Minibinder substitutions against a hemerythrin-like domain protein

A tyrosine in a loop between helices stood out at the otherwise mostly helical site on this target, a hemerythrin-like domain-containing protein from Myxococcota. The binder was a three-helix protein of 76 residues. All structures were modelled, and every statement about binding was a prediction drawn from the modelled interface, with nothing measured.

Target sequence: MEPTPQIPREDWAAHPNFPAQTLLLGSHENFRILARQVLDLASAHPERAERLFRRWMFAMGSHERYEESKLYPYLSRRWGVSMAPLEAGHEALAERKRAVLDAFERSHEQDRLDRALRDFGDTLRAHLDLEERTVIPLLLELSPDEFADYYALPIRTLLERMSASRSLS

Starting binder: VKPETREALRQLVRAQAKAHGEEVTDEEVEAIVENDLFNLRGFVRLFSPGAPSFQGALDETVRKQVAAMRAILAHV

Each mutant was made from the best design so far, called the working design, and compared with it. Position numbers refer to the binder.

1. D to M at position 36 replaced a helix 2 aspartate that lay against target L23. The mutant was a far poorer predicted binder and was dropped. The model could not place it reliably, so there were no new contacts to explain the loss, although a hydrophobic side chain might have seemed a natural partner for leucine.

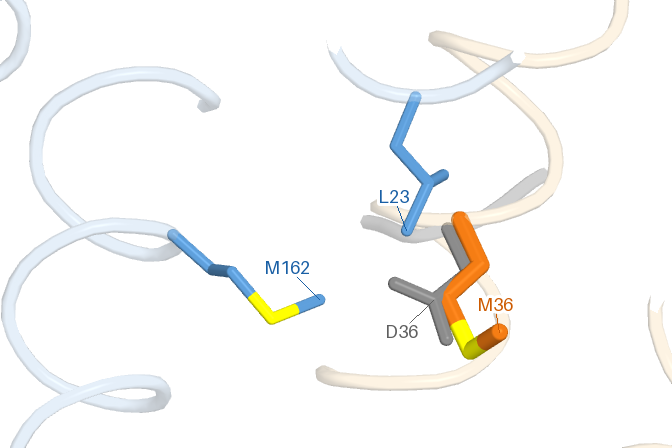
D to M at position 36 near target L23 and M162, with the old side chain gray, the new one orange and target residues blue. Throughout, dashed lines are the polar contacts of just the one model drawn; a bond that most other predictions lack is treated as absent in the text.

2. E to F at position 22 changed a loop glutamate that touched target I155 and hydrogen-bonded to its backbone. The modelled interaction got weaker. The ring reached target A152, I155, R156 and L159, but could not make that bond, and binder N35 and N39 lost their hydrogen bonds too. The added nonpolar contact apparently did not repay these losses.

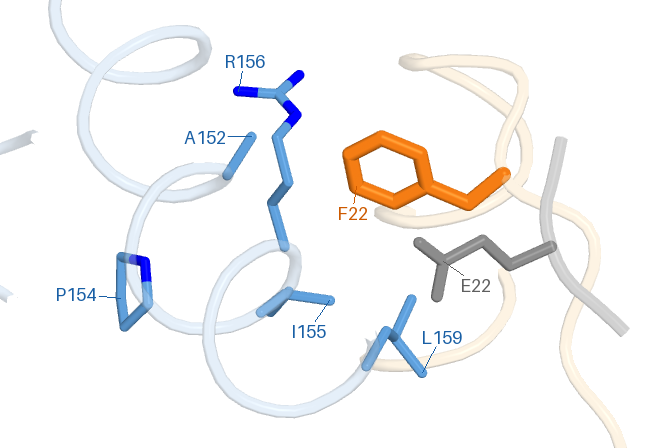
E to F at position 22, with target A152, I155, R156 and L159.

3. N to P at position 39 removed a helix 2 asparagine that rested on target S27 and hydrogen-bonded to target N30. This mutant came out far behind in the prediction. The proline met target L23, G26 and S27 without the bond to N30. Lacking a backbone NH, it may also have strained the helix.

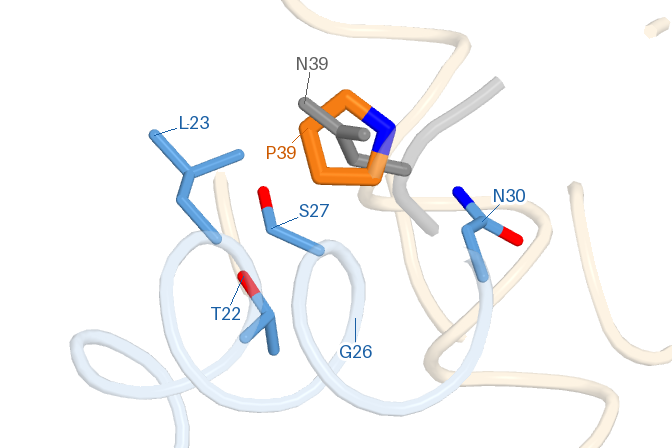
N to P at position 39, with target L23, G26, S27 and N30.

4. A to M at position 68 enlarged a helix 3 residue that sat against target P19 and A20. By the model, the mutant was much less likely to bind. The methionine kept both neighbors and added target N17. The contacts alone did not explain the drop, but a long side chain may have crowded a close approach that suited alanine.

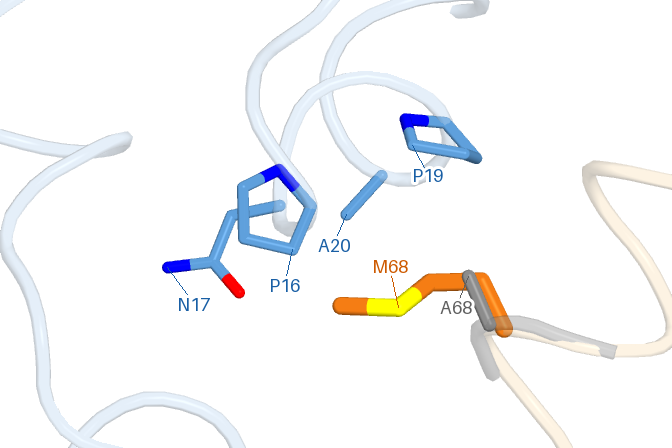
A to M at position 68, with target N17, P19 and A20.

5. Three substitutions came together: N to Q at position 35, F to Y at position 38 and R to E at position 63. Binder N35 had touched target M162 and hydrogen-bonded to S165, F38 had met target N30 through packing and a backbone hydrogen bond, and R63 had no lasting partner on the target. The mutant was a better predicted binder and became the working design. Q35 kept M162, Y38 kept both links to N30, and E63 stayed out of contact. Elsewhere, binder Q16 and H20 gained hydrogen bonds to the backbone of target L153 and A152, respectively. A better fit at that loop may have helped, but no single substitution could be credited.

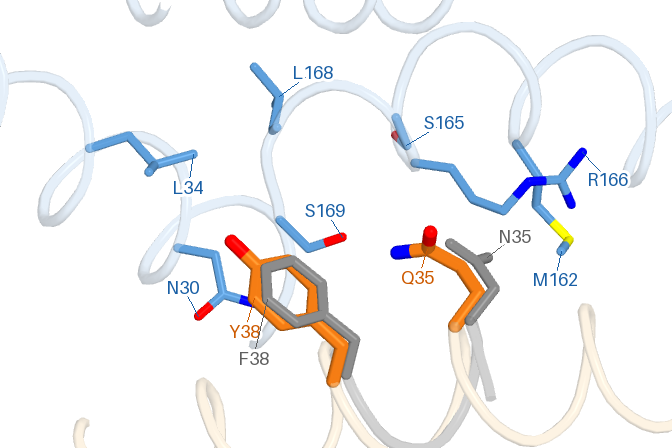
F to Y at position 38 and N to Q at position 35, with target N30, M162 and S165.

6. This mutant combined H to M at position 20, D to M at position 36 and K to R at position 64. Binder H20 had lain along target A152, L153 and P154, hydrogen-bonding to the A152 backbone, while D36 touched target L23 and K64 touched target P19. The modelled interaction became much weaker. M20 met target A152, I155 and R156, M36 stayed on L23, and R64 only grazed P19. Binder positions 16, 20 and 22 all lost hydrogen bonds to the target backbone, a plausible cost, though M36 had already fared badly alone.

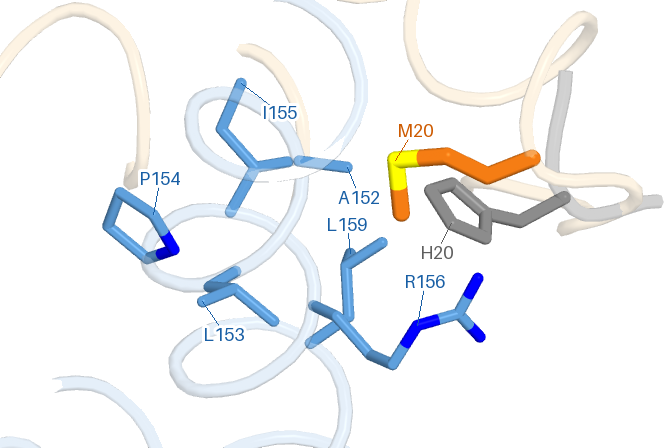
H to M at position 20, with target A152, L153, P154, I155 and R156.

7. The substitutions were Q to M at position 35, R to A at position 45 and V to I at position 76. Binder Q35 had contacted target M162, R45 had brushed target N30 and I33, and V76 had rested on target A148. In the prediction, the mutant scored below the working design. M35 added target L158, A45 skimmed I33, and I76 stayed on A148, while binder F47 lost target R9. These modest shifts pointed to no clear cause.

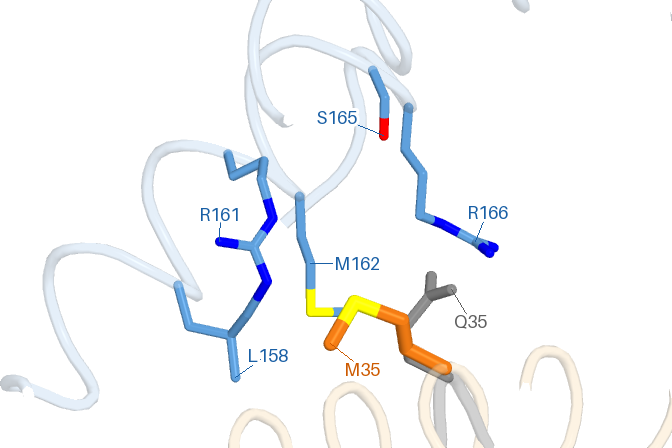
Q to M at position 35, with target L158 and M162.

8. I to V at position 32, G to H at position 42 and F to E at position 47 all fell in helix 2. Binder I32 had nestled among target I155, L159 and M162, G42 had lightly met target G26, E29 and N30, and F47 had lain against target R9, F18 and L25. The mutant was far less likely to bind, by the model, which found no dependable placement for it. A shortened hydrophobic contact, bulk in place of glycine and a charge beside F18 and L25 could each have contributed.

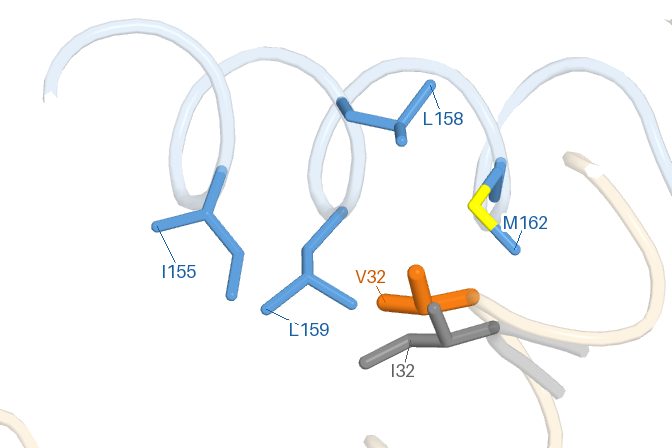
I to V at position 32, with target I155, L159 and M162.

9. F to N at position 43 replaced a helix 2 ring seated against target F18, T22 and L25. Predicted binding weakened sharply. The asparagine hydrogen-bonded to the backbone of target G26 but gave up the ring's contacts. A small polar group was probably a poor substitute for covering this largely nonpolar patch.

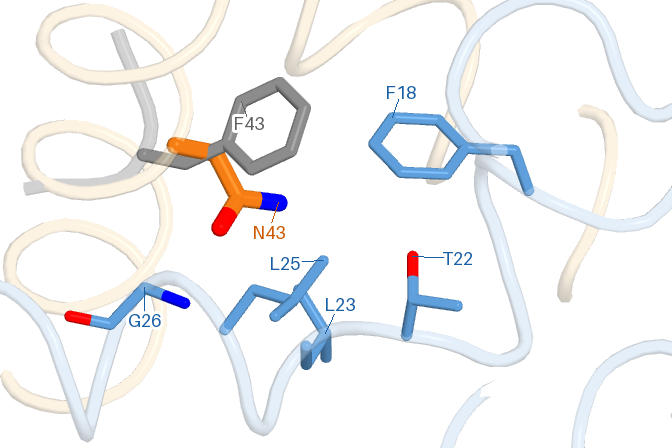
F to N at position 43, with target F18, T22, L25 and G26.

10. L to I at position 40 reshaped a helix 2 side chain that touched target L23. The mutant came out ahead in the prediction and was carried forward. Isoleucine kept L23 and restored a contact with target T22 that the starting design had made. Binder Q65 also reached T22, and Q35 bonded to target S165, though binder N39 lost its bond to target N30. Branching nearer the backbone may have fitted the T22 and L23 surface more snugly.

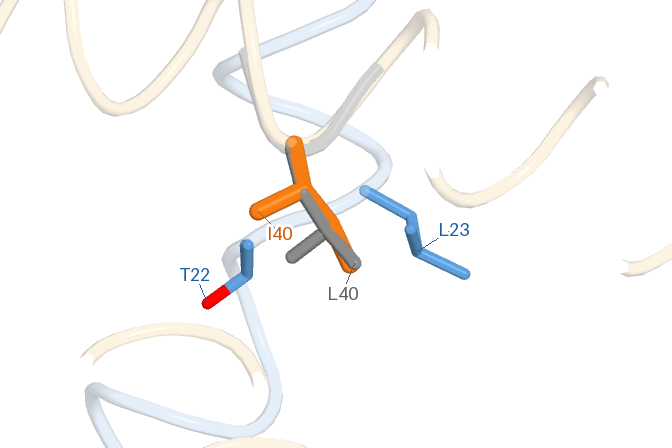
L to I at position 40, with target T22 and L23.

11. T to Y at position 61 altered a helix 3 residue in only slight contact with target T22. The result was a much poorer predicted binder. Tyrosine did no more than brush T22 either, and although binder Q65 gained a hydrogen bond to that residue, binder I40 lost touch with it. The ring may have displaced its neighbors without adding useful contact of its own.

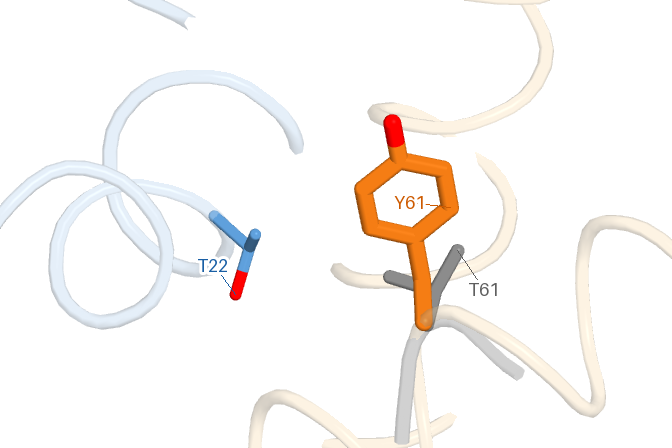
T to Y at position 61, with target T22.

12. This mutant carried I to V at position 32, F to V at position 43 and K to M at position 64. The old residues had touched target I155, L159 and M162; target F18, T22 and L25; and target P19, respectively. It fell far behind in the prediction. V32 retained only L159, V43 merely skimmed target L23 and G26, and M64 grazed P19. Binder D36 and I40 also came away from L23. The valines were probably too short for their patches, though the effects could not be separated.

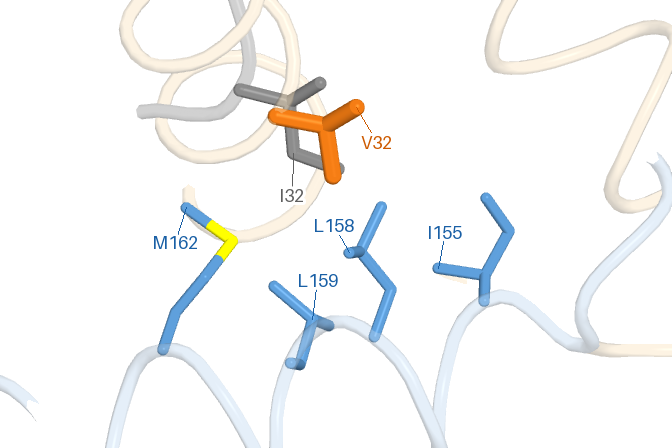
I to V at position 32, with target I155, L159 and M162.

13. V to L at position 76 lengthened the binder's last residue, which now only brushed target A148. The modelled interaction stayed about the same, and valine was kept. Leucine lay against target A148 and A152, while binder Q35 lost its bond to target S165. Extra contact at a probably mobile chain end seemed to count for little.

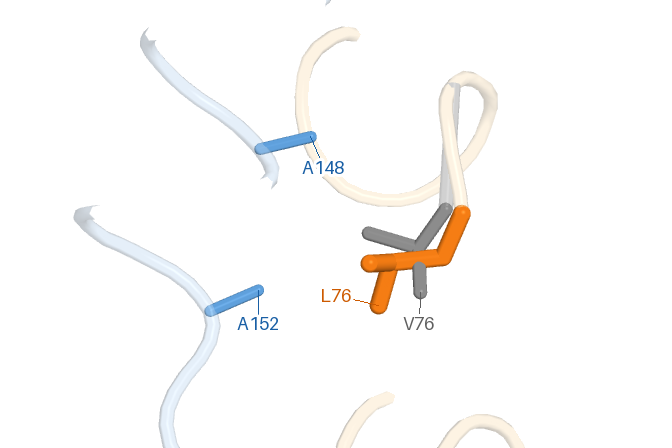
V to L at position 76, with target A148 and A152.

14. H to Y at position 20 came with E to V at position 28 and F to M at position 43. Binder H20 had followed target A152 to P154 and bonded to the A152 backbone, E28 had touched target L159 and formed a salt bridge with R156, and F43 had covered target F18, T22 and L25. The mutant came out roughly level in the prediction and was not adopted. Y20 bonded to the backbone of target A148 and met Y151 and A152. V28 made only faint contact, but binder E22 took up a salt bridge with R156. M43 kept the ring's partners, suggesting that a long nonpolar side chain could stand in for it.

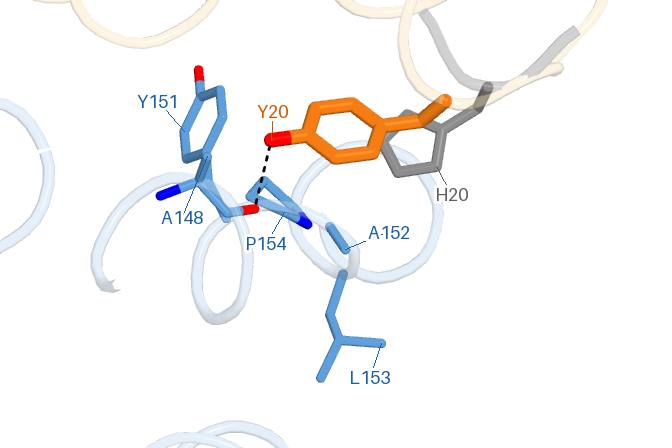
H to Y at position 20, with target A148, Y151, A152 and P154.

15. Q to Y at position 65 replaced a helix 3 glutamine that touched target T22. The modelled interaction got stronger, and the substitution was kept. Tyrosine spanned target T22 and L23, and binder N39 regained its hydrogen bond to target N30. The broad ring probably extended the cover that binder I40 gave to the same surface.

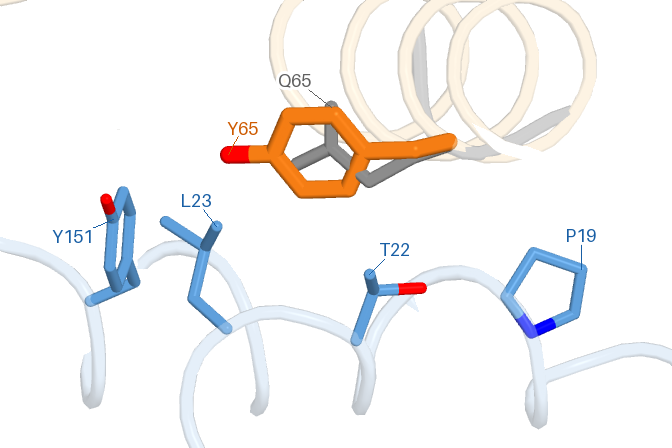
Q to Y at position 65, with target T22 and L23.

That mutant was the best design overall, a far better predicted binder than the start, with a confidently modelled interface. It carried Q35, Y38, I40, E63 and Y65.

Final binder: VKPETREALRQLVRAQAKAHGEEVTDEEVEAIVEQDLYNIRGFVRLFSPGAPSFQGALDETVEKYVAAMRAILAHV

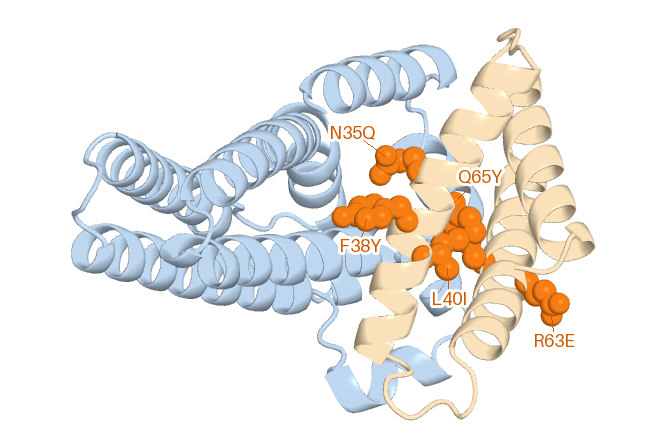
The whole final complex, with the target pale blue, the binder pale orange and side chains that differ from the start as orange spheres.

For this target, the predictions favored well-fitted nonpolar cover. Target T22 and L23 were best served by isoleucine at position 40 and tyrosine at 65. The patch around target F18 and L25 suited large hydrophobic residues: phenylalanine, or possibly methionine, at position 43, with phenylalanine retained at 47. Isoleucine at position 32 bridged target I155, L159 and M162, and both mutants with valine there did badly, though each had other substitutions. Binder M69, I72 and H75 met the stretch from target P144 to Y151 but were never varied.

The predictions also favored keeping aspartate at position 36, asparagine at 39 beside target N30, and glutamate at 22 beside target I155. They argued against bulk at positions 61 and 68, proline at 39, a small polar residue at 43, and hydrophobic replacements such as methionine at 36 or phenylalanine at 22, even where the neighboring target surface was nonpolar.